Client: A tryptophan stands out among the helices that form my binding site. The target is an RNA polymerase RpoE-like sigma-24 subunit from Roseimicrobium, possibly just one domain of it.

Target sequence: MPPEAFMSSRDPDHAFLLGALERYEKPLIRYAIGIVGDVSQARDIAQDVFIRLSQSLGTLDRERLAPWLFTVCRNRALDHQRKFNRIIPMENDVLDMESSNAPTPADALEEQETSGQISRWIDQLPDKQREAVKMKFEAGLSYKEISEVLKTSVGNVGTLIHLGVTTLRERWLALNA

My starting design is a 72-residue minibinder: DDDDDDDDDEEERRRREEEEEEDRYLEYQPDIQILREMGIPTNFDPGTPPSDEEFEEVTSLAFDAFQALLRR

Predicted starting complex, target first:
Amino acid sequence: MPPEAFMSSRDPDHAFLLGALERYEKPLIRYAIGIVGDVSQARDIAQDVFIRLSQSLGTLDRERLAPWLFTVCRNRALDHQRKFNRIIPMENDVLDMESSNAPTPADALEEQETSGQISRWIDQLPDKQREAVKMKFEAGLSYKEISEVLKTSVGNVGTLIHLGVTTLRERWLALNA
Amino acid sequence: DDDDDDDDDEEERRRREEEEEEDRYLEYQPDIQILREMGIPTNFDPGTPPSDEEFEEVTSLAFDAFQALLRR
Repeated sequence: MPPEAFMSSRDPDHAFLLGALERYEKPLIRYAIGIVGDVSQARDIAQDVFIRLSQSLGTLDRERLAPWLFTVCRNRALDHQRKFNRIIPMENDVLDMESSNAPTPADALEEQETSGQISRWIDQLPDKQREAVKMKFEAGLSYKEISEVLKTSVGNVGTLIHLGVTTLRERWLALNA
Repeated sequence: DDDDDDDDDEEERRRREEEEEEDRYLEYQPDIQILREMGIPTNFDPGTPPSDEEFEEVTSLAFDAFQALLRR
């Protein structure tokens, strides 16, 4: 394992940014897809979020990184959604990136079909349930952090997540019956 | 739209701390229920406010369990 990239990063801010990218880039893209319905646009939004992060390192409260990232992402995605009138169909055709379509299943488990099915069920949840479930279970945010992103109460976050998980469990049980 | 001033009023600080403790309990309880719905055995009591360690353990366990479900 070559440590050159790590050793060449002398700036603590650079290490922080790389860690944030590694931790949150994929969850942010997944979150934005649920709002804008397009993978390419979601990737652009996530890139903009990290550019803004790099510009904010001097003022950012680093203990609040996750809610900051998701708040900025949400605002950008909603602005994008409003600007483009969201008439574009969100069919299963948004994998136009070279995600190496063939071997994403080389991610260790061919149960990607089942994982893909659960991810699709998450994307079909009502908007706030979907957002809360993704932030909780794909990104690891606390209910308090999620409540700040969604501008709602912690109790309501619990309700949203419970409803979403109940829906997913019911569908999972029906599939495995 | 309220301005939350961070005054050094001790009464305000104490109220915020109590509110934060209640917020953690509001997360702890449903996370235990989620674990039970997933069939994961737990020894945590949802009727008792958790210690900091219990809170982190339950929430981390719920996250890991759901991540494993996503791969399933």

Consultant: That tryptophan is the target's Trp172. The binder's first helix runs past Lys136, Tyr143 and Lys144, while its second meets Ile118, Phe137 and Trp172. Every residue we discuss above 100 is the target's, and the rest are the binder's. All structures and binding effects here are computed, not measured in a laboratory. Each mutant is compared with the parent sequence, meaning the best design so far.

Client: Suppose Gln67Phe and Arg71Gln are introduced into the second helix. What happens to binding?

Consultant: It probably weakens, and the mutant has no reliable docked structure. Gln67 hydrogen-bonds to the backbone of the target's Phe137, which a phenylalanine side chain cannot do, whereas Arg71 only grazes Ser115. The lost bond is the likelier cause, though the swaps come together.

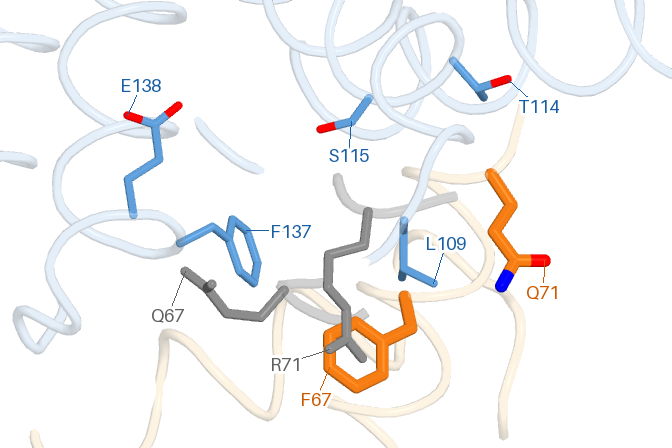
Gln67Phe and Arg71Gln near the target's Ser115, Phe137 and Glu138, with old side chains gray, new ones orange and target residues blue. The close-ups each come from a single predicted structure, whose polar contacts are dashed; the text counts only contacts that most of the models share.

Client: How does Leu69Phe look for binding?

Consultant: Promising: predicted binding improves. Leu69, in the second helix, rests against the target's Ile118 and Trp172. Phenylalanine keeps both and also reaches Leu168, so the broader ring seems to fill this hydrophobic patch better. This mutant becomes the parent sequence.

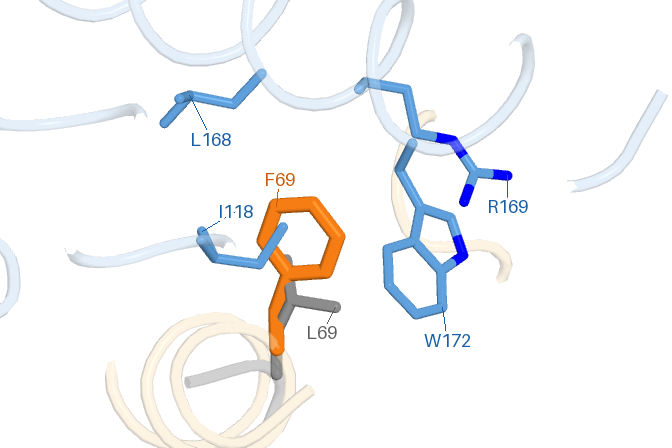
Leu69Phe with the target's Ile118, Leu168, Arg169 and Trp172.

Client: Following Met38Leu and Leu70Ala, how does the binder compare with the parent sequence?

Consultant: It is predicted to bind better, so both swaps carry forward. Position 38, in the first helix, skims the target's Val165 before and after. Alanine at 70 trades leucine's packing against Ile118 for light touches there and at Ser115 and Ser119. Elsewhere, Phe69 gains Arg169, while Glu27 loses its salt bridge to Lys136 and gains a hydrogen bond to the Lys144 backbone. The binder may be settling differently, but neither swap can be credited alone.

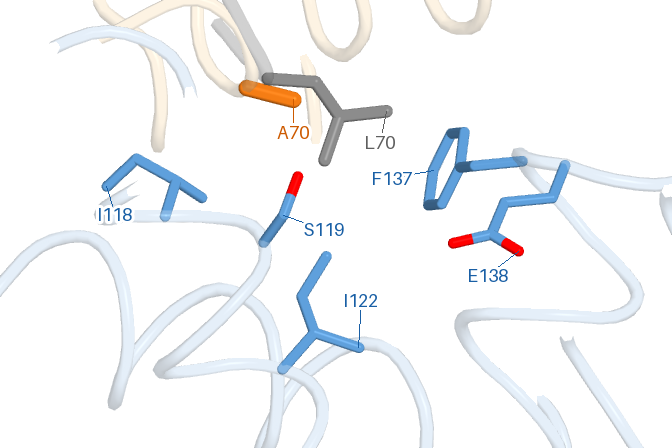
Leu70Ala with the target's Ile118, Ser119 and Ile122.

Client: Suppose the first helix takes Gln33Ser. What then?

Consultant: Binding likely weakens greatly, and no dependable binding position emerges. Gln33 only brushes the target's His162, so the contacts don't explain such a large drop.

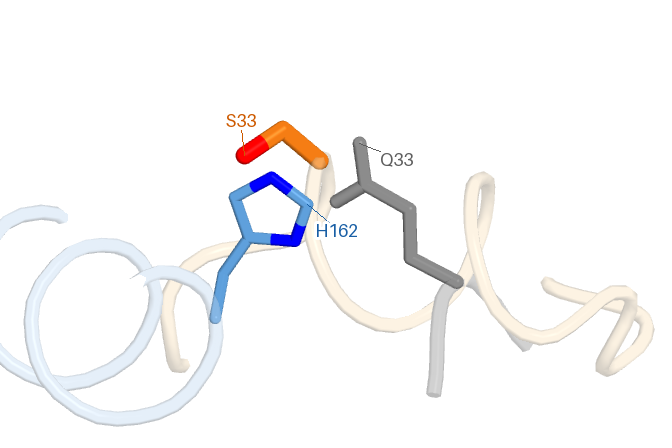
Gln33Ser beside the target's His162.

Client: How do Ile34Phe and Arg71Ser look together?

Consultant: Poor; modelled binding deteriorates. Ile34, in the first helix, lies against the target's Phe137, but phenylalanine there contacts Val165 instead. Nearby Pro30 loses Tyr143 and Gly158, and new salt bridges from Glu27 and Glu37 don't make up the difference. Position 71 makes only glancing contact either way, so I suspect the ring displaces the helix.

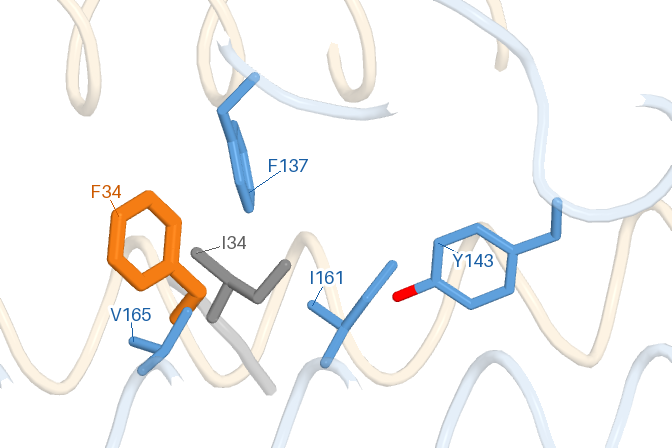
Ile34Phe with the target's Phe137, Tyr143, Ile161 and Val165.

Client: Following Asp31Leu and Ala70Leu, where does the binder stand?

Consultant: It is expected to bind far worse than the parent sequence, with no trustworthy placement. Asp31 forms a salt bridge with the target's Lys136 and a hydrogen bond with Tyr143, and leucine's side chain can make neither. The starting design accommodates leucine at 70, which points toward position 31 without proving it.

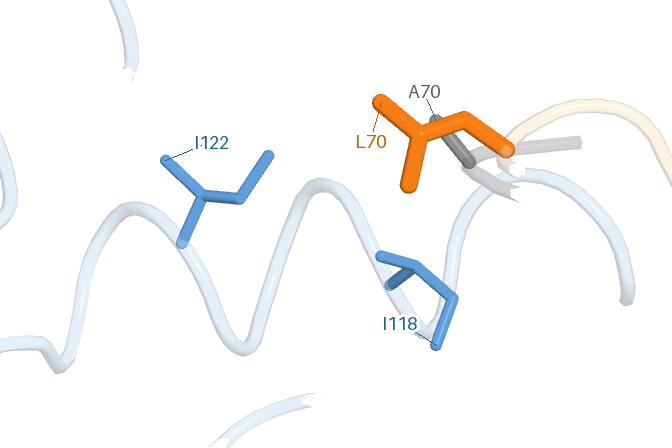
Ala70Leu with the target's Ile118 and Ile122.

Client: Suppose Phe66Glu goes into the second helix. What happens?

Consultant: Binding probably falls sharply, and the complex can no longer be modelled with confidence. Phe66 nestles among the target's Ile122, Val133, Phe137, Val165 and Leu168. Glutamate would replace that hydrophobic packing with a charge that has no partner, which is usually costly to bury.

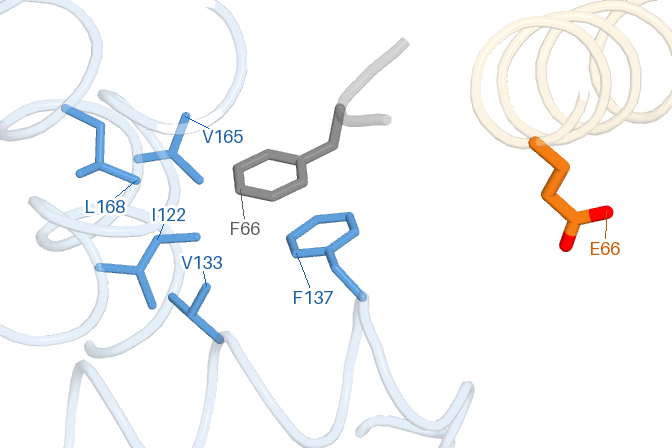
Phe66Glu among the target's Ile122, Val133, Phe137, Val165 and Leu168.

Client: How does Glu37Lys with Gln67Glu look?

Consultant: Very poor; predicted binding drops steeply, leaving no convincing arrangement. Glu37, in the first helix, hydrogen-bonds to the target's Thr166 and lies against Arg169, which could repel a lysine. Glutamate at 67 lacks the amide that lets glutamine donate a hydrogen bond to the Phe137 backbone. Either swap could be responsible.

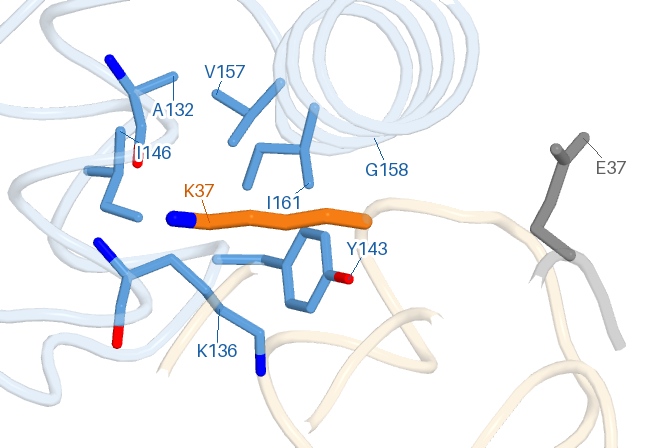
Glu37Lys with the target's Lys136, Tyr143 and Ile161.

Client: Following Ala70Phe, how does the binder compare?

Consultant: Its computed binding is far worse, and where it sits becomes uncertain. Ala70 lightly touches the target's Ser115, Ile118 and Ser119. A rigid aromatic ring is presumably too bulky for that spot, even though one suits neighboring position 69.

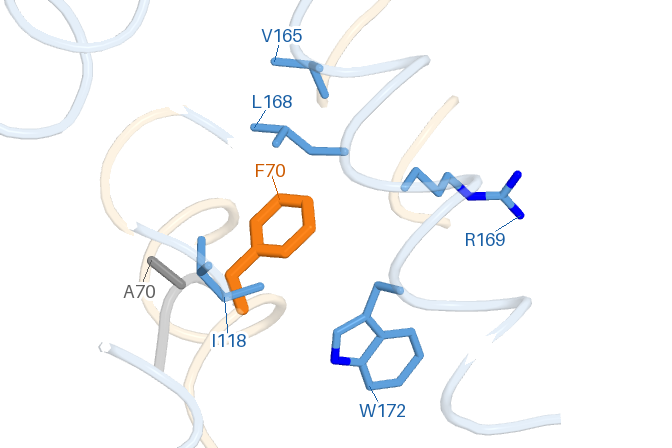
Ala70Phe with the target's Ile118, Leu168 and Trp172.

Client: Suppose Glu27Ile and Asp31Pro are introduced. What happens to binding?

Consultant: It likely weakens a great deal, with no credible docking. Glu27 hydrogen-bonds to the backbone of the target's Tyr143 and Lys144, while Asp31 engages Lys136 and Tyr143. These swaps remove both acids from a polar, positively charged patch, and proline may also distort the first helix.

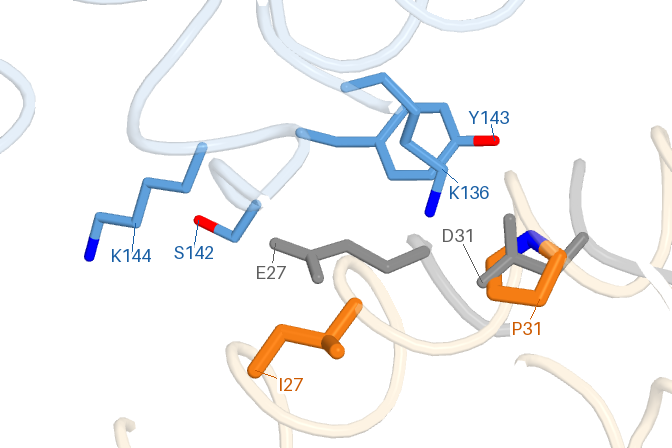
Glu27Ile and Asp31Pro with the target's Lys136, Ser142, Tyr143 and Lys144.

Client: How do Asp23Pro and Glu37Asn look?

Consultant: Unfavorable; modelled binding is far weaker, and the binder's position is unresolved. Proline removes Asp23's salt bridge to the target's Lys144 and lacks the backbone hydrogen that helps hold a helix together. Asparagine, shorter than glutamate and neutral, may fall short of Thr166. Their effects can't be separated here.

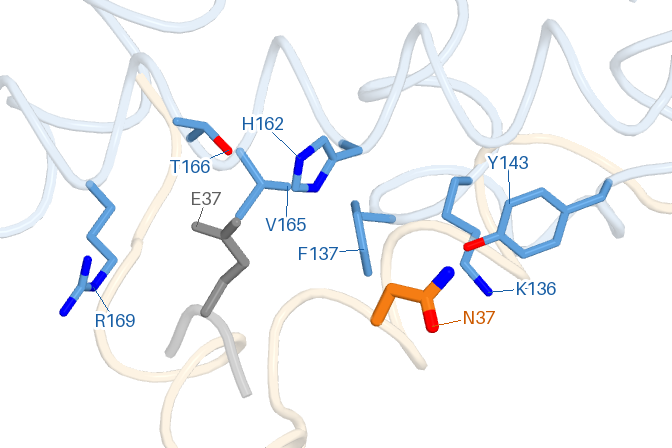
Glu37Asn with the target's His162, Val165, Thr166 and Arg169.

Client: Following Pro30Gly and Arg72Gln, how does it compare with the parent sequence?

Consultant: It is predicted to bind far better and becomes the new parent sequence. At the binder's tip, Arg72 simply leans on the target's Trp172. Gln72 keeps that contact and adds hydrogen bonds to Trp172 and, backbone to backbone, Gln117. Gly30 gives up most of proline's packing against Tyr143 and Gly158, and Asp31 loses Tyr143, but Glu27 regains Lys136 and Ile34 reaches Ile161. The gain may come from a better anchored tip, a resettled first helix or both.

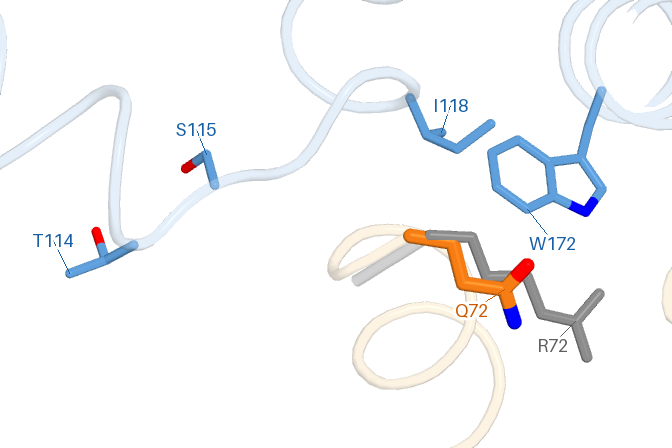
Arg72Gln with the target's Ser115, Ile118 and Trp172.

Client: Suppose I add Asp4Ser and Ile40Val. What happens?

Consultant: Probably little change in binding, so the parent sequence stays. Position 4, early in the first helix, and position 40, in the connecting loop, make no lasting target contact before or after. Small shifts around Glu37 and Gln72 appear to matter little.

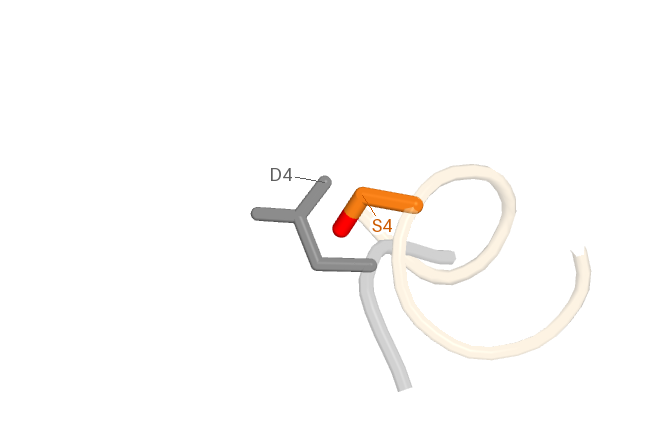
Asp4Ser, with no target residue close enough to be drawn.

Client: How does Glu27Lys look for binding?

Consultant: Very poor; computed binding deteriorates sharply. Glu27 pairs with the target's Lys136, rests on Ser142 and Tyr143, and hydrogen-bonds to the Tyr143 backbone. Lysine retains only the packing against Tyr143 and puts a positive charge beside Lys136. An earlier parent sequence manages without that salt bridge, so repulsion and the lost hydrogen bond probably add to the damage.

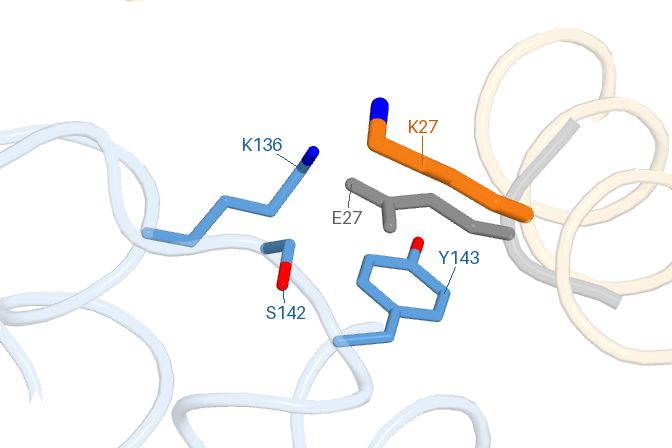
Glu27Lys with the target's Lys136, Ser142 and Tyr143.

Client: Following Gln33Asn and Phe69Trp, where does the binder stand?

Consultant: It is expected to bind comparably, and neither swap is kept. Trp69 meets the same target residues as phenylalanine: Ile118, Leu168, Arg169 and Trp172. Meanwhile Gln72 loses its hydrogen bond to Trp172, and Asn33 lets go of His162. That last contact thus looks dispensable, leaving the serine result at 33 unexplained.

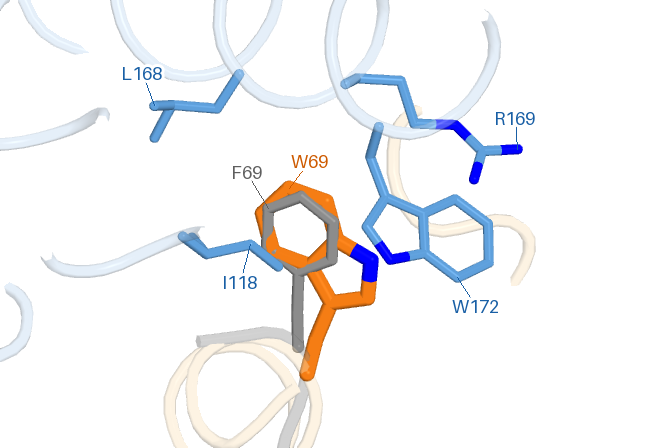
Phe69Trp with the target's Ile118, Leu168, Arg169 and Trp172.

Client: Suppose Leu26Ile and Phe63Ser are introduced. What happens?

Consultant: Binding probably changes little, and the parent sequence stands. Either side chain at 26, in the first helix, contacts the target's Val154. Phe63, in the second, covers Phe137 and Gly140, while serine scarcely reaches Phe137. That ring seems much less important than Phe66, unless the other swap compensates.

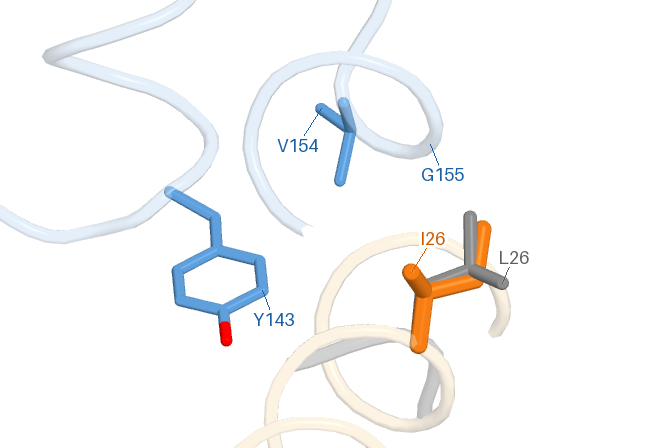
Leu26Ile with the target's Tyr143, Val154 and Gly155.

Client: How does Leu26Ile look alone?

Consultant: Unremarkable, with predicted binding about the same, so it isn't adopted. These similarly sized hydrophobic side chains both meet the target's Val154. That argues against isoleucine masking a loss from Phe63Ser.

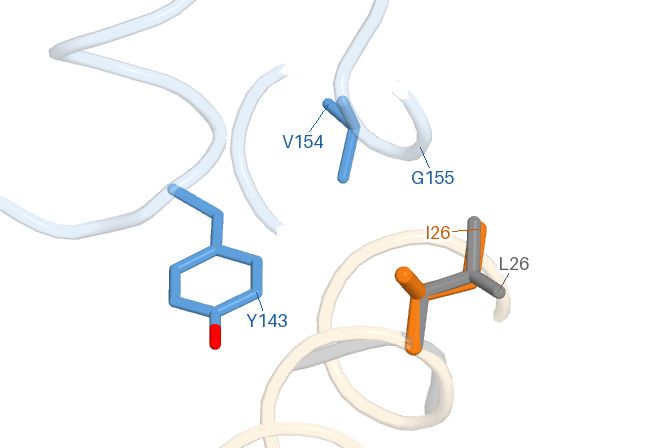
Leu26Ile beside the target's Tyr143, Val154 and Gly155.

Client: Following Glu37Ala and Ala70Met, how does the binder compare?

Consultant: Modelled binding is comparable, so the parent sequence remains. Ala37 loses the hydrogen bonds to the target's Thr166 and Arg169, while Met70 reaches Ile122 and Asp31 recovers Tyr143. Gains may offset losses, or Glu37 may simply be optional. Methionine's flexibility could explain why it fits at 70 where phenylalanine apparently doesn't.

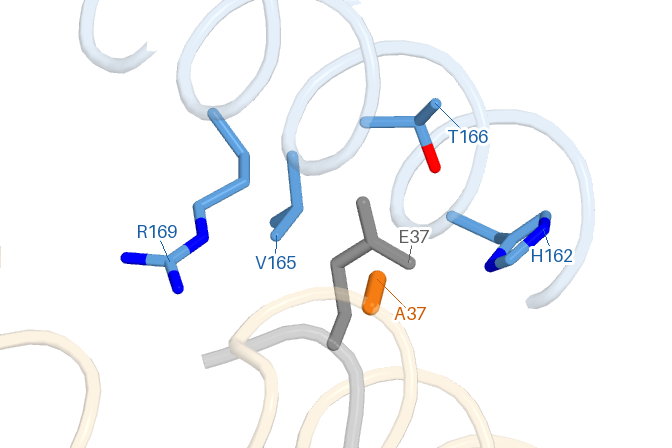
Glu37Ala with the target's His162, Val165, Thr166 and Arg169.

Client: Which design is best overall?

Consultant: The one carrying Pro30Gly, Met38Leu, Leu69Phe, Leu70Ala and Arg72Gln. It has a confidently modelled interface and is predicted to bind far better than the starting design.

Final sequence: DDDDDDDDDEEERRRREEEEEEDRYLEYQGDIQILRELGIPTNFDPGTPPSDEEFEEVTSLAFDAFQAFARQ

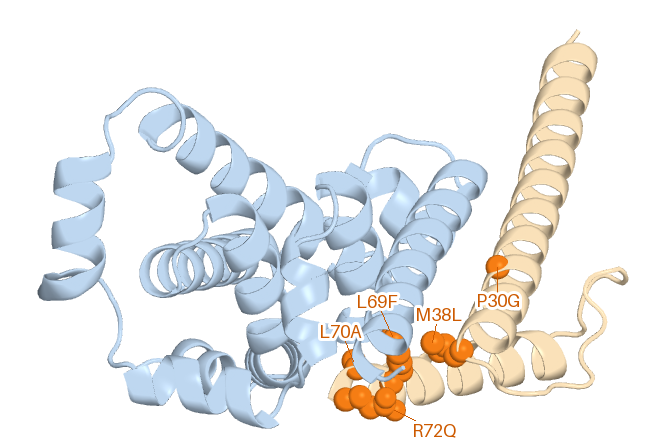
The whole final complex, with the target pale blue, the binder pale orange and side chains that differ from the start as orange spheres.

Client: So what does this target want from a binder?

Consultant: The predictions favor a hydrophobic center with polar anchors around it. Phe66 fills the pocket around the target's Phe137 and Leu168, an aromatic at 69 lies against Ile118 and Trp172, and isoleucine suits 34. The target's lysines favor acids: Glu27 most clearly, and probably Asp23 and Asp31. Glutamine fits at 67 and 72 for hydrogen bonding, alongside glycine at 30 and a small or flexible side chain at 70, though that evidence comes largely from paired swaps. Positions 4, 26, 40 and 63 tolerate the changes tried.

The predictions argue against a charge in the pocket at 66, a positive charge at 27, phenylalanine at 70 and, for unclear reasons, serine at 33. Less certainly, they disfavor a ring at 34, lysine or asparagine at 37 and proline in place of the first helix's acidic anchors.